Scientist: The target is a bacterial inositol-1-monophosphatase. The site is a mostly helical surface where many glutamates lie among nonpolar side chains.

The target sequence is MDLQRIIYLVKETEEIITNREMAAHVKEKGVADYVTQVDVAVQNFLKEELYKLYPEIQFLGEETGLQQMNTDSYWILDPVDGTTNLIHDYHHSVVSLALCQQNEIVLGIVYDPYHDEVFSAVKGEGSFLNGKPIHVSSAKKLSETIIGIGTAKRELAKENFTRFLKVYENSQDIRRLGSAALELAYTACGRQGGYFEVYLNPWDYAAGILLVEEAGGKVTDWIGNKLNPRQGNQVIGTNGNIHQELLRIL

The starting minibinder is SSNRFSFARAAIRAVREERREGRKPAKLGNFAIAAVLFFIEFKDDDDFDFDDDDFDDDKNFKKFKDYLKENYGYDDEDLFDEFRKKVKRVLKR

Folding the sequences together gives this model.
Amino acid sequence: MDLQRIIYLVKETEEIITNREMAAHVKEKGVADYVTQVDVAVQNFLKEELYKLYPEIQFLGEETGLQQMNTDSYWILDPVDGTTNLIHDYHHSVVSLALCQQNEIVLGIVYDPYHDEVFSAVKGEGSFLNGKPIHVSSAKKLSETIIGIGTAKRELAKENFTRFLKVYENSQDIRRLGSAALELAYTACGRQGGYFEVYLNPWDYAAGILLVEEAGGKVTDWIGNKLNPRQGNQVIGTNGNIHQELLRIL
Amino acid sequence: SSNRFSFARAAIRAVREERREGRKPAKLGNFAIAAVLFFIEFKDDDDFDFDDDDFDDDKNFKKFKDYLKENYGYDDEDLFDEFRKKVKRVLKR
């Protein structure tokens, strides 16, 4: 598995994700339709190139041929995490790519084309930002760090905002970046002490699990159990030190 | 290795090289995205011959120009020639 070659391919998607001028030429449904085309273009670009390198590895998805192939090894891709951000040109959108082998995430990449930041990890080899080793925050208390929040499931808004209020009252500050993969990458590199969301799909969190864990942090569901990477989960990722304190608030 | 996608990949690389050299590749960047979308639309068309070794084929490049003109309104032969030249340079490596 050639991590640097995979990173190179992922970085080539910058030319697809960050281009706004084409939207002026895809008129009839505007920017949201263009963003859908960007998502499709990134997905197909990476699928074609990774298939050339590793023809035996398929992609997780509703319409994939996982039933027709060995399911012990598969890619988990979110071609654009933070699509609402992309629609509004907010510059918080990333590519998230993970490799799952025997129900374990063994490779994770989160690429932010707007800030030229590649977060990467291979199981047992640590986490990196642009090739430099990274570690979670050293904060010992919730009150010493920023906590990322996720607003999934609008029908749960009252419950979630009660939790966000408690976190705001007890942390240094909160952030909502609009991309789960980016939130986990920022937790891995110590820009924030933790992040939580009531529901994420595998493509939202898979790369982020490995990034946080290989940076010395901890990722669990909201009762403290290890995530099942084949399904949707409640997700909490932290520097480890604050994990129990944050769980008690949720 | 199979090179069905090499035109689109070469287009992406050509635009990245322009940007690395400090140029403003905006219109060429549009062509690179269009190359990916063009491949997606025609990759399963048995009558459509994608051969990256034959991208120099005037017929294949004309199909791409027609796609850009028809779907995105581009009709700038100098820009098409510039794009083709830059993509060709990448493919020859």

Colleague: All the structures and binding effects we discuss are inferred by computation, not observed.

Scientist: The first step is p.Lys24Pro, at a binder loop residue with no lasting target contact. Does it weaken or strengthen binding?

Colleague: Neither; predicted binding is steady. Proline doesn't engage the target either, which probably explains the tolerance. The starting design remains the current lead.

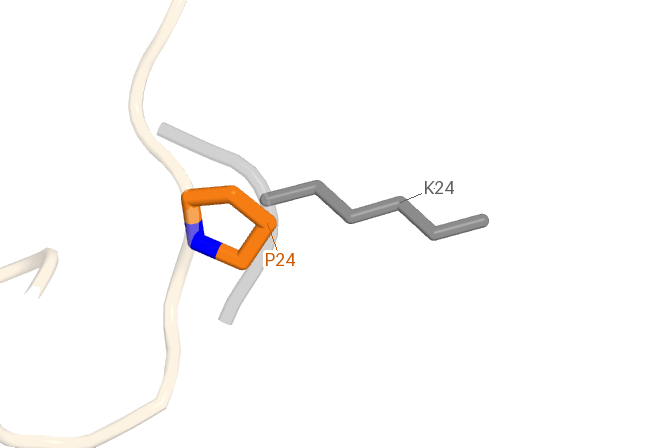
The p.Lys24Pro site, old side chain gray and new orange, with no target residue (blue in other close-ups) near enough to draw. Each close-up shows one of several predicted models, with close polar atoms joined by dashes; the text counts only contacts that most of the models share.

Scientist: In the binder's first helix, Arg9 lies against target Phe45 and forms a salt bridge with Glu49. In its second, Ile40 touches target Val40 and Asn44. How does binding shift, if at all, with p.Arg9Met plus p.Ile40Gln?

Colleague: It's predicted to shift downward, and no reliable bound arrangement emerges. Methionine cannot keep the salt bridge, which may matter, but I can't separate the two substitutions.

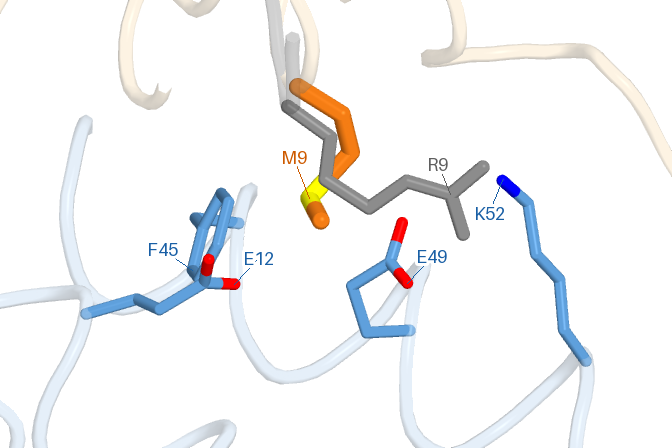
Binder p.Arg9Met with target Glu12, Phe45, Glu49 and Lys52.

Scientist: Binder Arg16 pairs with target Glu14 and Glu15, binder Asn30 hydrogen-bonds to target Asn19 and the Met22 backbone, and binder Phe39 rests on target Glu48. True or false: combining p.Arg16Asn, p.Asn30Trp and p.Phe39Lys makes a weaker binder.

Colleague: True, it's predicted to be weaker. The complex is too uncertain to show new contacts. Lost charge pairing, or a bulky ring replacing a small hydrogen-bonding amide, could contribute.

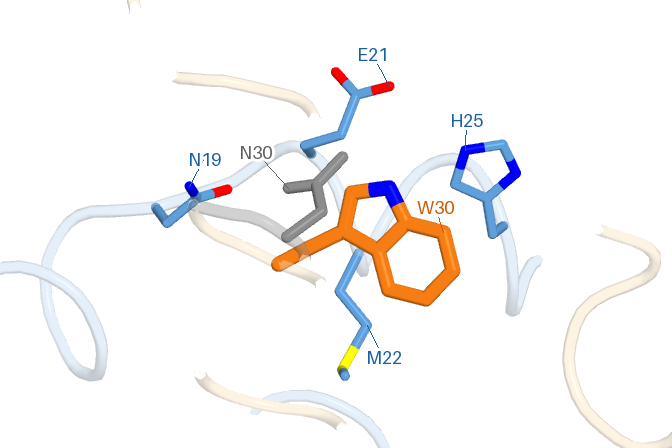
Binder p.Asn30Trp with target Asn19, Glu21, Met22 and His25.

Scientist: Ala26, in a binder loop, touches target Glu21. Is p.Ala26Ser an upgrade?

Colleague: No, a predicted downgrade, with no dependable placement on the target. Serine adds only a hydroxyl, and the contacts don't explain the loss.

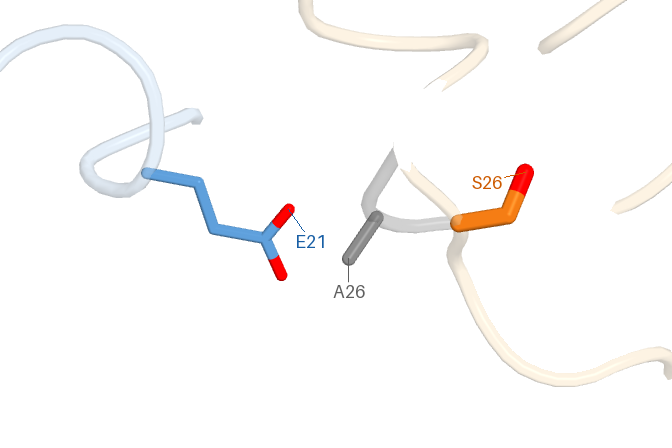
Binder p.Ala26Ser with target Glu21.

Scientist: On the binder's second helix, Ile33 meets target Ile16 and Asn19, while Val36 meets target Ala41. Binder loop residue Phe55 has no regular partner. Should I expect p.Ile33Phe, p.Val36Phe and p.Phe55Leu together to leave binding intact, or change it?

Colleague: Expect a change for the worse. The modelled binder finds no convincing fit. Two new rings on one helix face might crowd the interface, though no single substitution can be blamed.

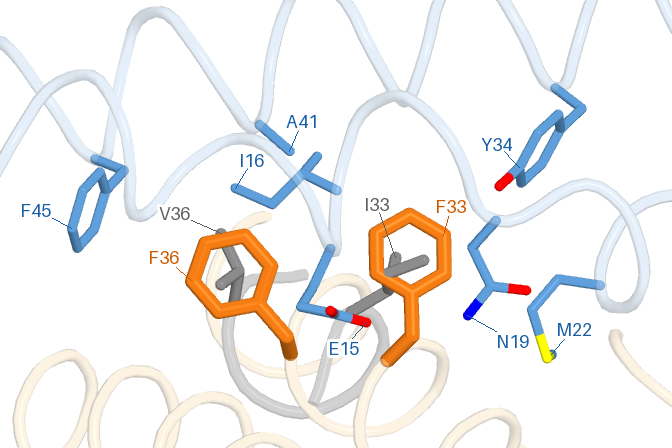
Binder p.Ile33Phe and p.Val36Phe with target Ile16, Asn19, Met22, Ala41 and Phe45.

Scientist: Take p.Arg13Met, p.Ile33Glu and p.Ala34Leu. Binder Arg13 touches target Glu12, binder Ile33 sits against target Ile16 and Asn19, and binder Ala34 grazes target Met22. If built, would this variant beat the current lead?

Colleague: Probably not; it's predicted to fall short, and its docking is unresolved. One plausible cost is putting a carboxylate against nonpolar target Ile16. Another is making the binder more negative opposite an acidic surface.

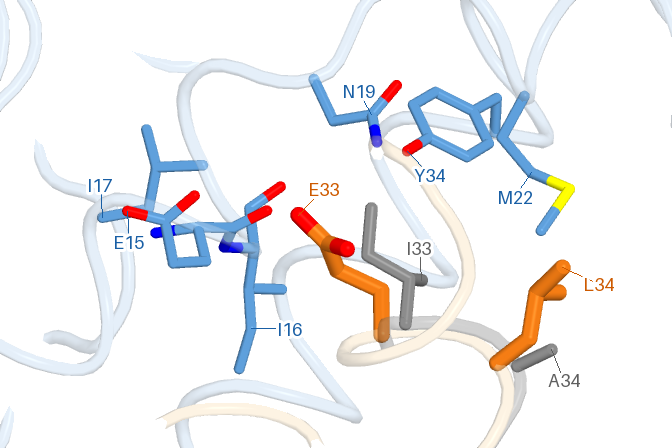
Binder p.Ile33Glu and p.Ala34Leu, overlaid on the earlier pose, with target Glu15, Ile16, Asn19 and Met22.

Scientist: Leu37, on the binder's second helix, nestles against target Gln37 and Ala41. Does p.Leu37Asp weaken or strengthen binding?

Colleague: It weakens predicted binding and leaves no trustworthy complex. Aspartate is shorter and costly to pull out of water, so it probably suits this packed position poorly.

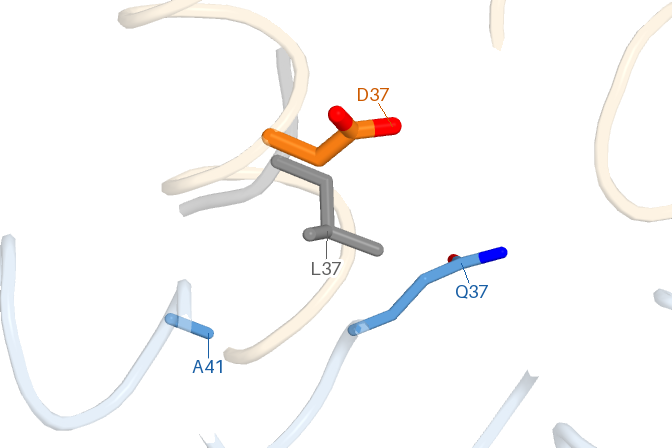
Binder p.Leu37Asp, overlaid on the earlier pose, with target Gln37 and Ala41.

Scientist: Back to binder Val36, which contacts target Ala41. Can you tell me whether binding shifts with p.Val36Trp alone?

Colleague: Computed binding shifts downward. I have no credible new contacts, but tryptophan is probably too large for the gap between the helices. That would also fit the earlier loss involving phenylalanine here.

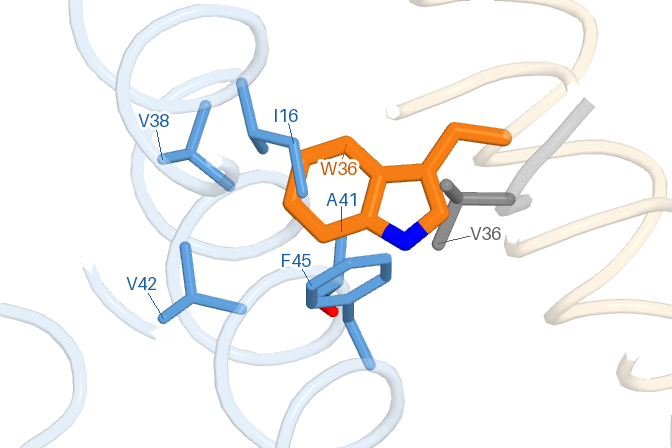
Binder p.Val36Trp, overlaid on the earlier pose, with target Ile16, Val38, Ala41, Val42 and Phe45.

Scientist: Binder Ile40 lies against target Val40 and Asn44. True or false: p.Ile40Ala makes the binder weaker.

Colleague: False, it's predicted to bind more strongly, and this becomes the current lead. Alanine touches only target Asn44, but binder Ile33, Val36 and Leu37 now reach target Met22, Phe45 and Val40, respectively. A smaller side chain may let the whole second helix settle more snugly.

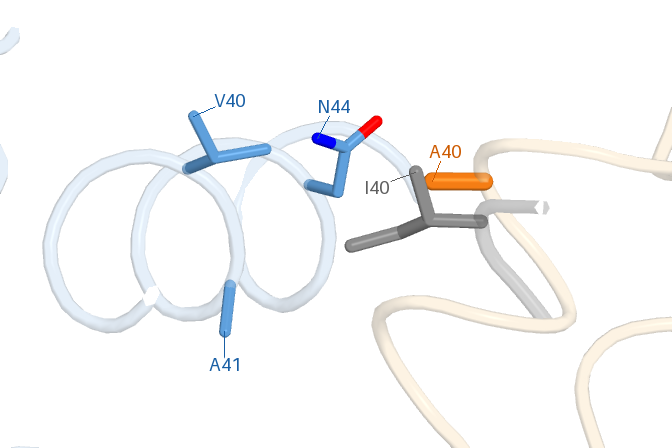
Binder p.Ile40Ala with target Val40, Ala41 and Asn44.

Scientist: Val15, in the binder's first helix, contacts target Glu15, and binder Ile33 now meets target Ile16, Asn19 and Met22. Is p.Val15Ala with p.Ile33Phe an upgrade?

Colleague: Yes, a predicted upgrade, and both join the current lead. Ala15 only brushes target Glu15. Phe33 keeps isoleucine's partners and adds target Tyr34, Gln37, Val38 and Ala41. Meanwhile, binder Arg16 loses its salt bridge to target Glu15, and binder Asn30 its hydrogen bond to the backbone of target Met22. The broader packing might help, but so might trimming position 15.

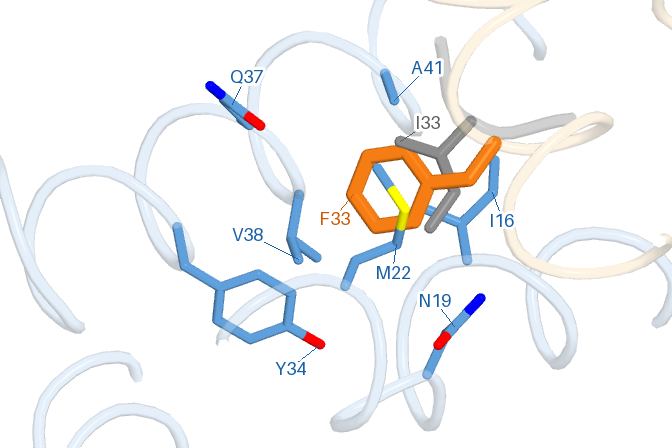
Binder p.Ile33Phe with target Ile16, Asn19, Met22, Tyr34, Gln37, Val38 and Ala41.

Scientist: Arg19, on the binder's first helix, forms salt bridges with target Glu14 and Glu15. Should I expect p.Arg19His to leave binding intact?

Colleague: No, expect a large change for the worse, with no well-defined binding mode. Histidine is shorter and mostly uncharged at neutral pH, so it likely cannot hold that acidic pair.

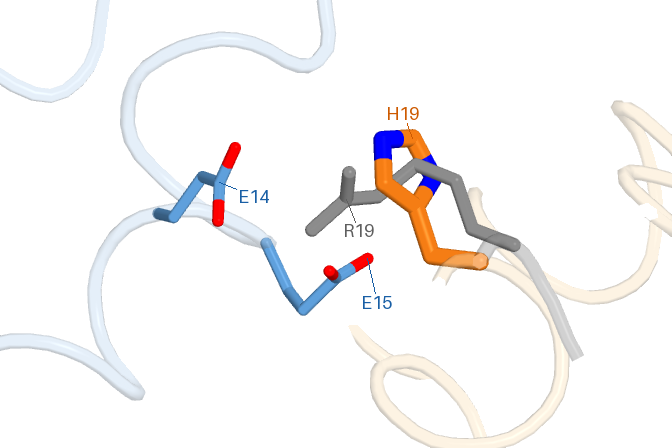
Binder p.Arg19His, overlaid on the earlier pose, with target Glu14 and Glu15.

Scientist: Binder Arg9 now pairs with target Glu12 and Glu49 and touches Leu9 and Phe45. The backbone of binder Gly29 hydrogen-bonds to target Asn19, and binder Ala40 touches target Asn44. Would a variant with p.Arg9Leu, p.Gly29Tyr and p.Ala40Asn beat the current lead?

Colleague: Probably not; it's predicted to fall far short and can't be placed reliably. Leucine forfeits the charge, while tyrosine and asparagine add bulk where the second helix approaches the target. Any of these could be responsible.

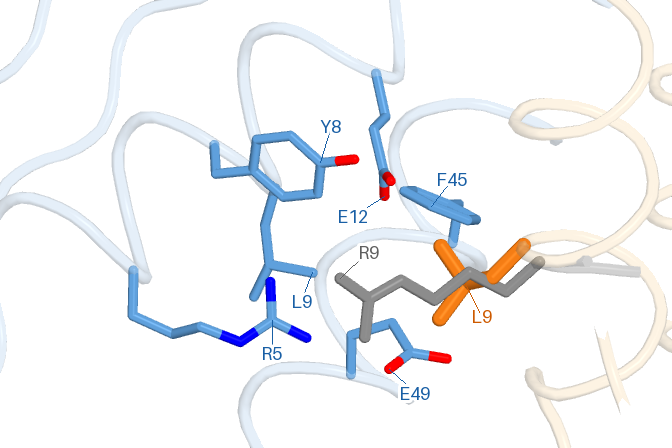
Binder p.Arg9Leu, overlaid on the earlier pose, with target Leu9, Glu12, Phe45 and Glu49.

Scientist: Phe5, early in the binder's first helix, leans on target Asn44 and Glu48. Does p.Phe5Arg weaken or strengthen binding?

Colleague: Neither; modelled binding is about the same. Arginine forms a salt bridge with target Glu48 and touches Lys52, while binder Ile12 picks up target Phe45. The charge pair may simply compensate for the ring's packing. The current lead keeps Phe5.

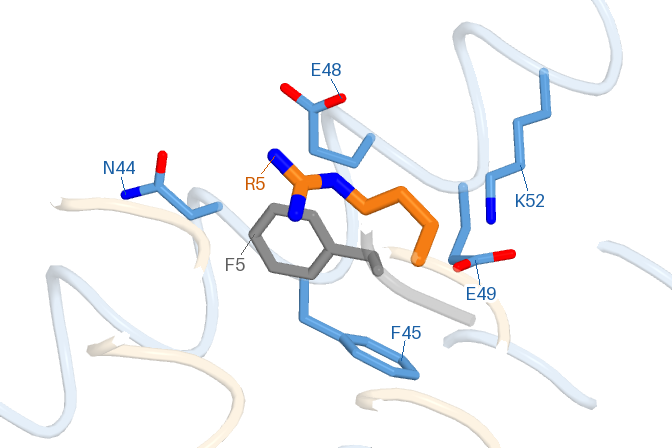
Binder p.Phe5Arg with target Asn44, Phe45, Glu48 and Lys52.

Scientist: Binder Arg16 pairs with target Glu14, touches Glu15 and hydrogen-bonds to the Lys11 backbone, though it sits near that lysine's positive charge. How does binding shift, if at all, with p.Arg16Val?

Colleague: Sharply downward, in the prediction. Valine only skims target Glu12 and Glu15, binder Phe33 loses target Tyr34, and binder Arg9 comes near the like-charged target Lys52. Arginine's reach, charge and hydrogen bonding apparently outweigh any repulsion from Lys11.

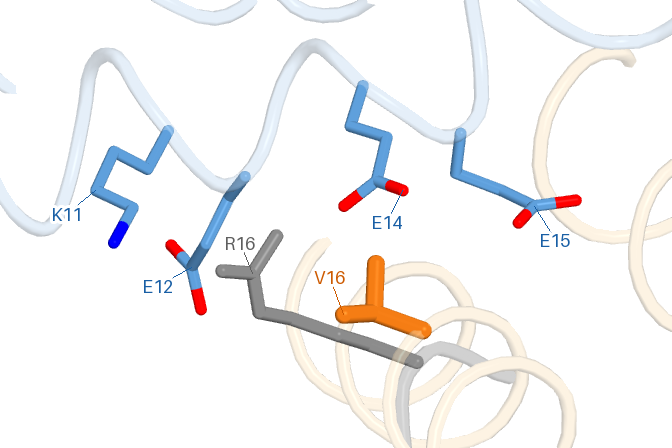
Binder p.Arg16Val with target Lys11, Glu12, Glu14 and Glu15.

Scientist: Binder Ala26 now has no persistent target contact, nor does Leu79 in the fourth helix. Binder Phe33 spans the target patch that includes Ile16, Met22, Tyr34 and Ala41. True or false: p.Ala26Ser, p.Phe33Ile and p.Leu79Glu together weaken binding.

Colleague: False, predicted binding becomes far stronger, and all three are kept. Ile33 touches just target Ile16, Asn19 and Met22, while Ser26 and Glu79 have no consistent partners. Binder Ile12 gains target Phe45, and binder Phe5 loses target Asn44. Binder Arg9 comes against target Lys52, giving up Phe45 and its salt bridge to Glu12.

These contacts don't explain so large a gain. They do suggest that the ring's extra packing is dispensable, and that serine at 26, unfavorable earlier, may depend on its context.

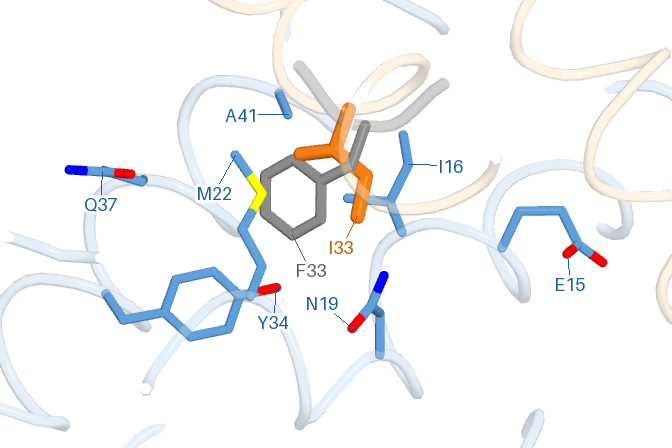
Binder p.Phe33Ile with target Ile16, Asn19, Met22, Tyr34, Gln37 and Ala41.

Scientist: Which design comes out best overall?

Colleague: That one, predicted to bind far better than the start, with a confidently modelled interface. It carries p.Val15Ala, p.Ala26Ser, p.Ile40Ala and p.Leu79Glu, with position 33 back to isoleucine.

Its sequence is SSNRFSFARAAIRAAREERREGRKPSKLGNFAIAAVLFFAEFKDDDDFDFDDDDFDDDKNFKKFKDYLKENYGYDDEDEFDEFRKKVKRVLKR

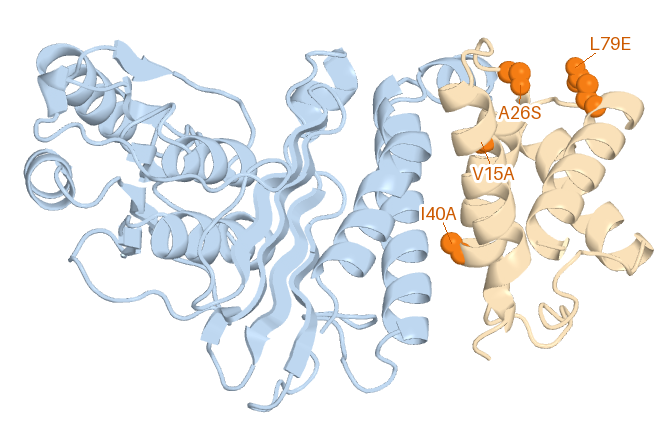
The whole final complex, target pale blue and binder pale orange, with side chains that differ from the start as orange spheres.

Scientist: So what does this target want from a binder?

Colleague: The predictions favor long, positive side chains along the binder's first helix. The clearest cases are Arg16 and Arg19, facing target Glu14 and Glu15. Binder Arg9 and Arg13 pair with target Glu49, and Arg13 also with Glu12, but their importance is less certain because they change only in combinations. Position 5 accepts phenylalanine or arginine.

On the second helix, they favor moderately sized nonpolar residues at 33, 36 and 37, covering target Ile16, Met22, Val40 and Ala41, with room for phenylalanine at 33. Alanine suits position 40, opposite target Asn44, and is the only gain traced to a single substitution. Binder Asn30 supplies a hydrogen bond to target Asn19, while binder Tyr72 and Tyr74, both untested, cover target His25.

The predictions argue against shortening and neutralizing the arginines at 16 and 19, placing a large ring at 36, or putting an acid into the nonpolar face, particularly at 37.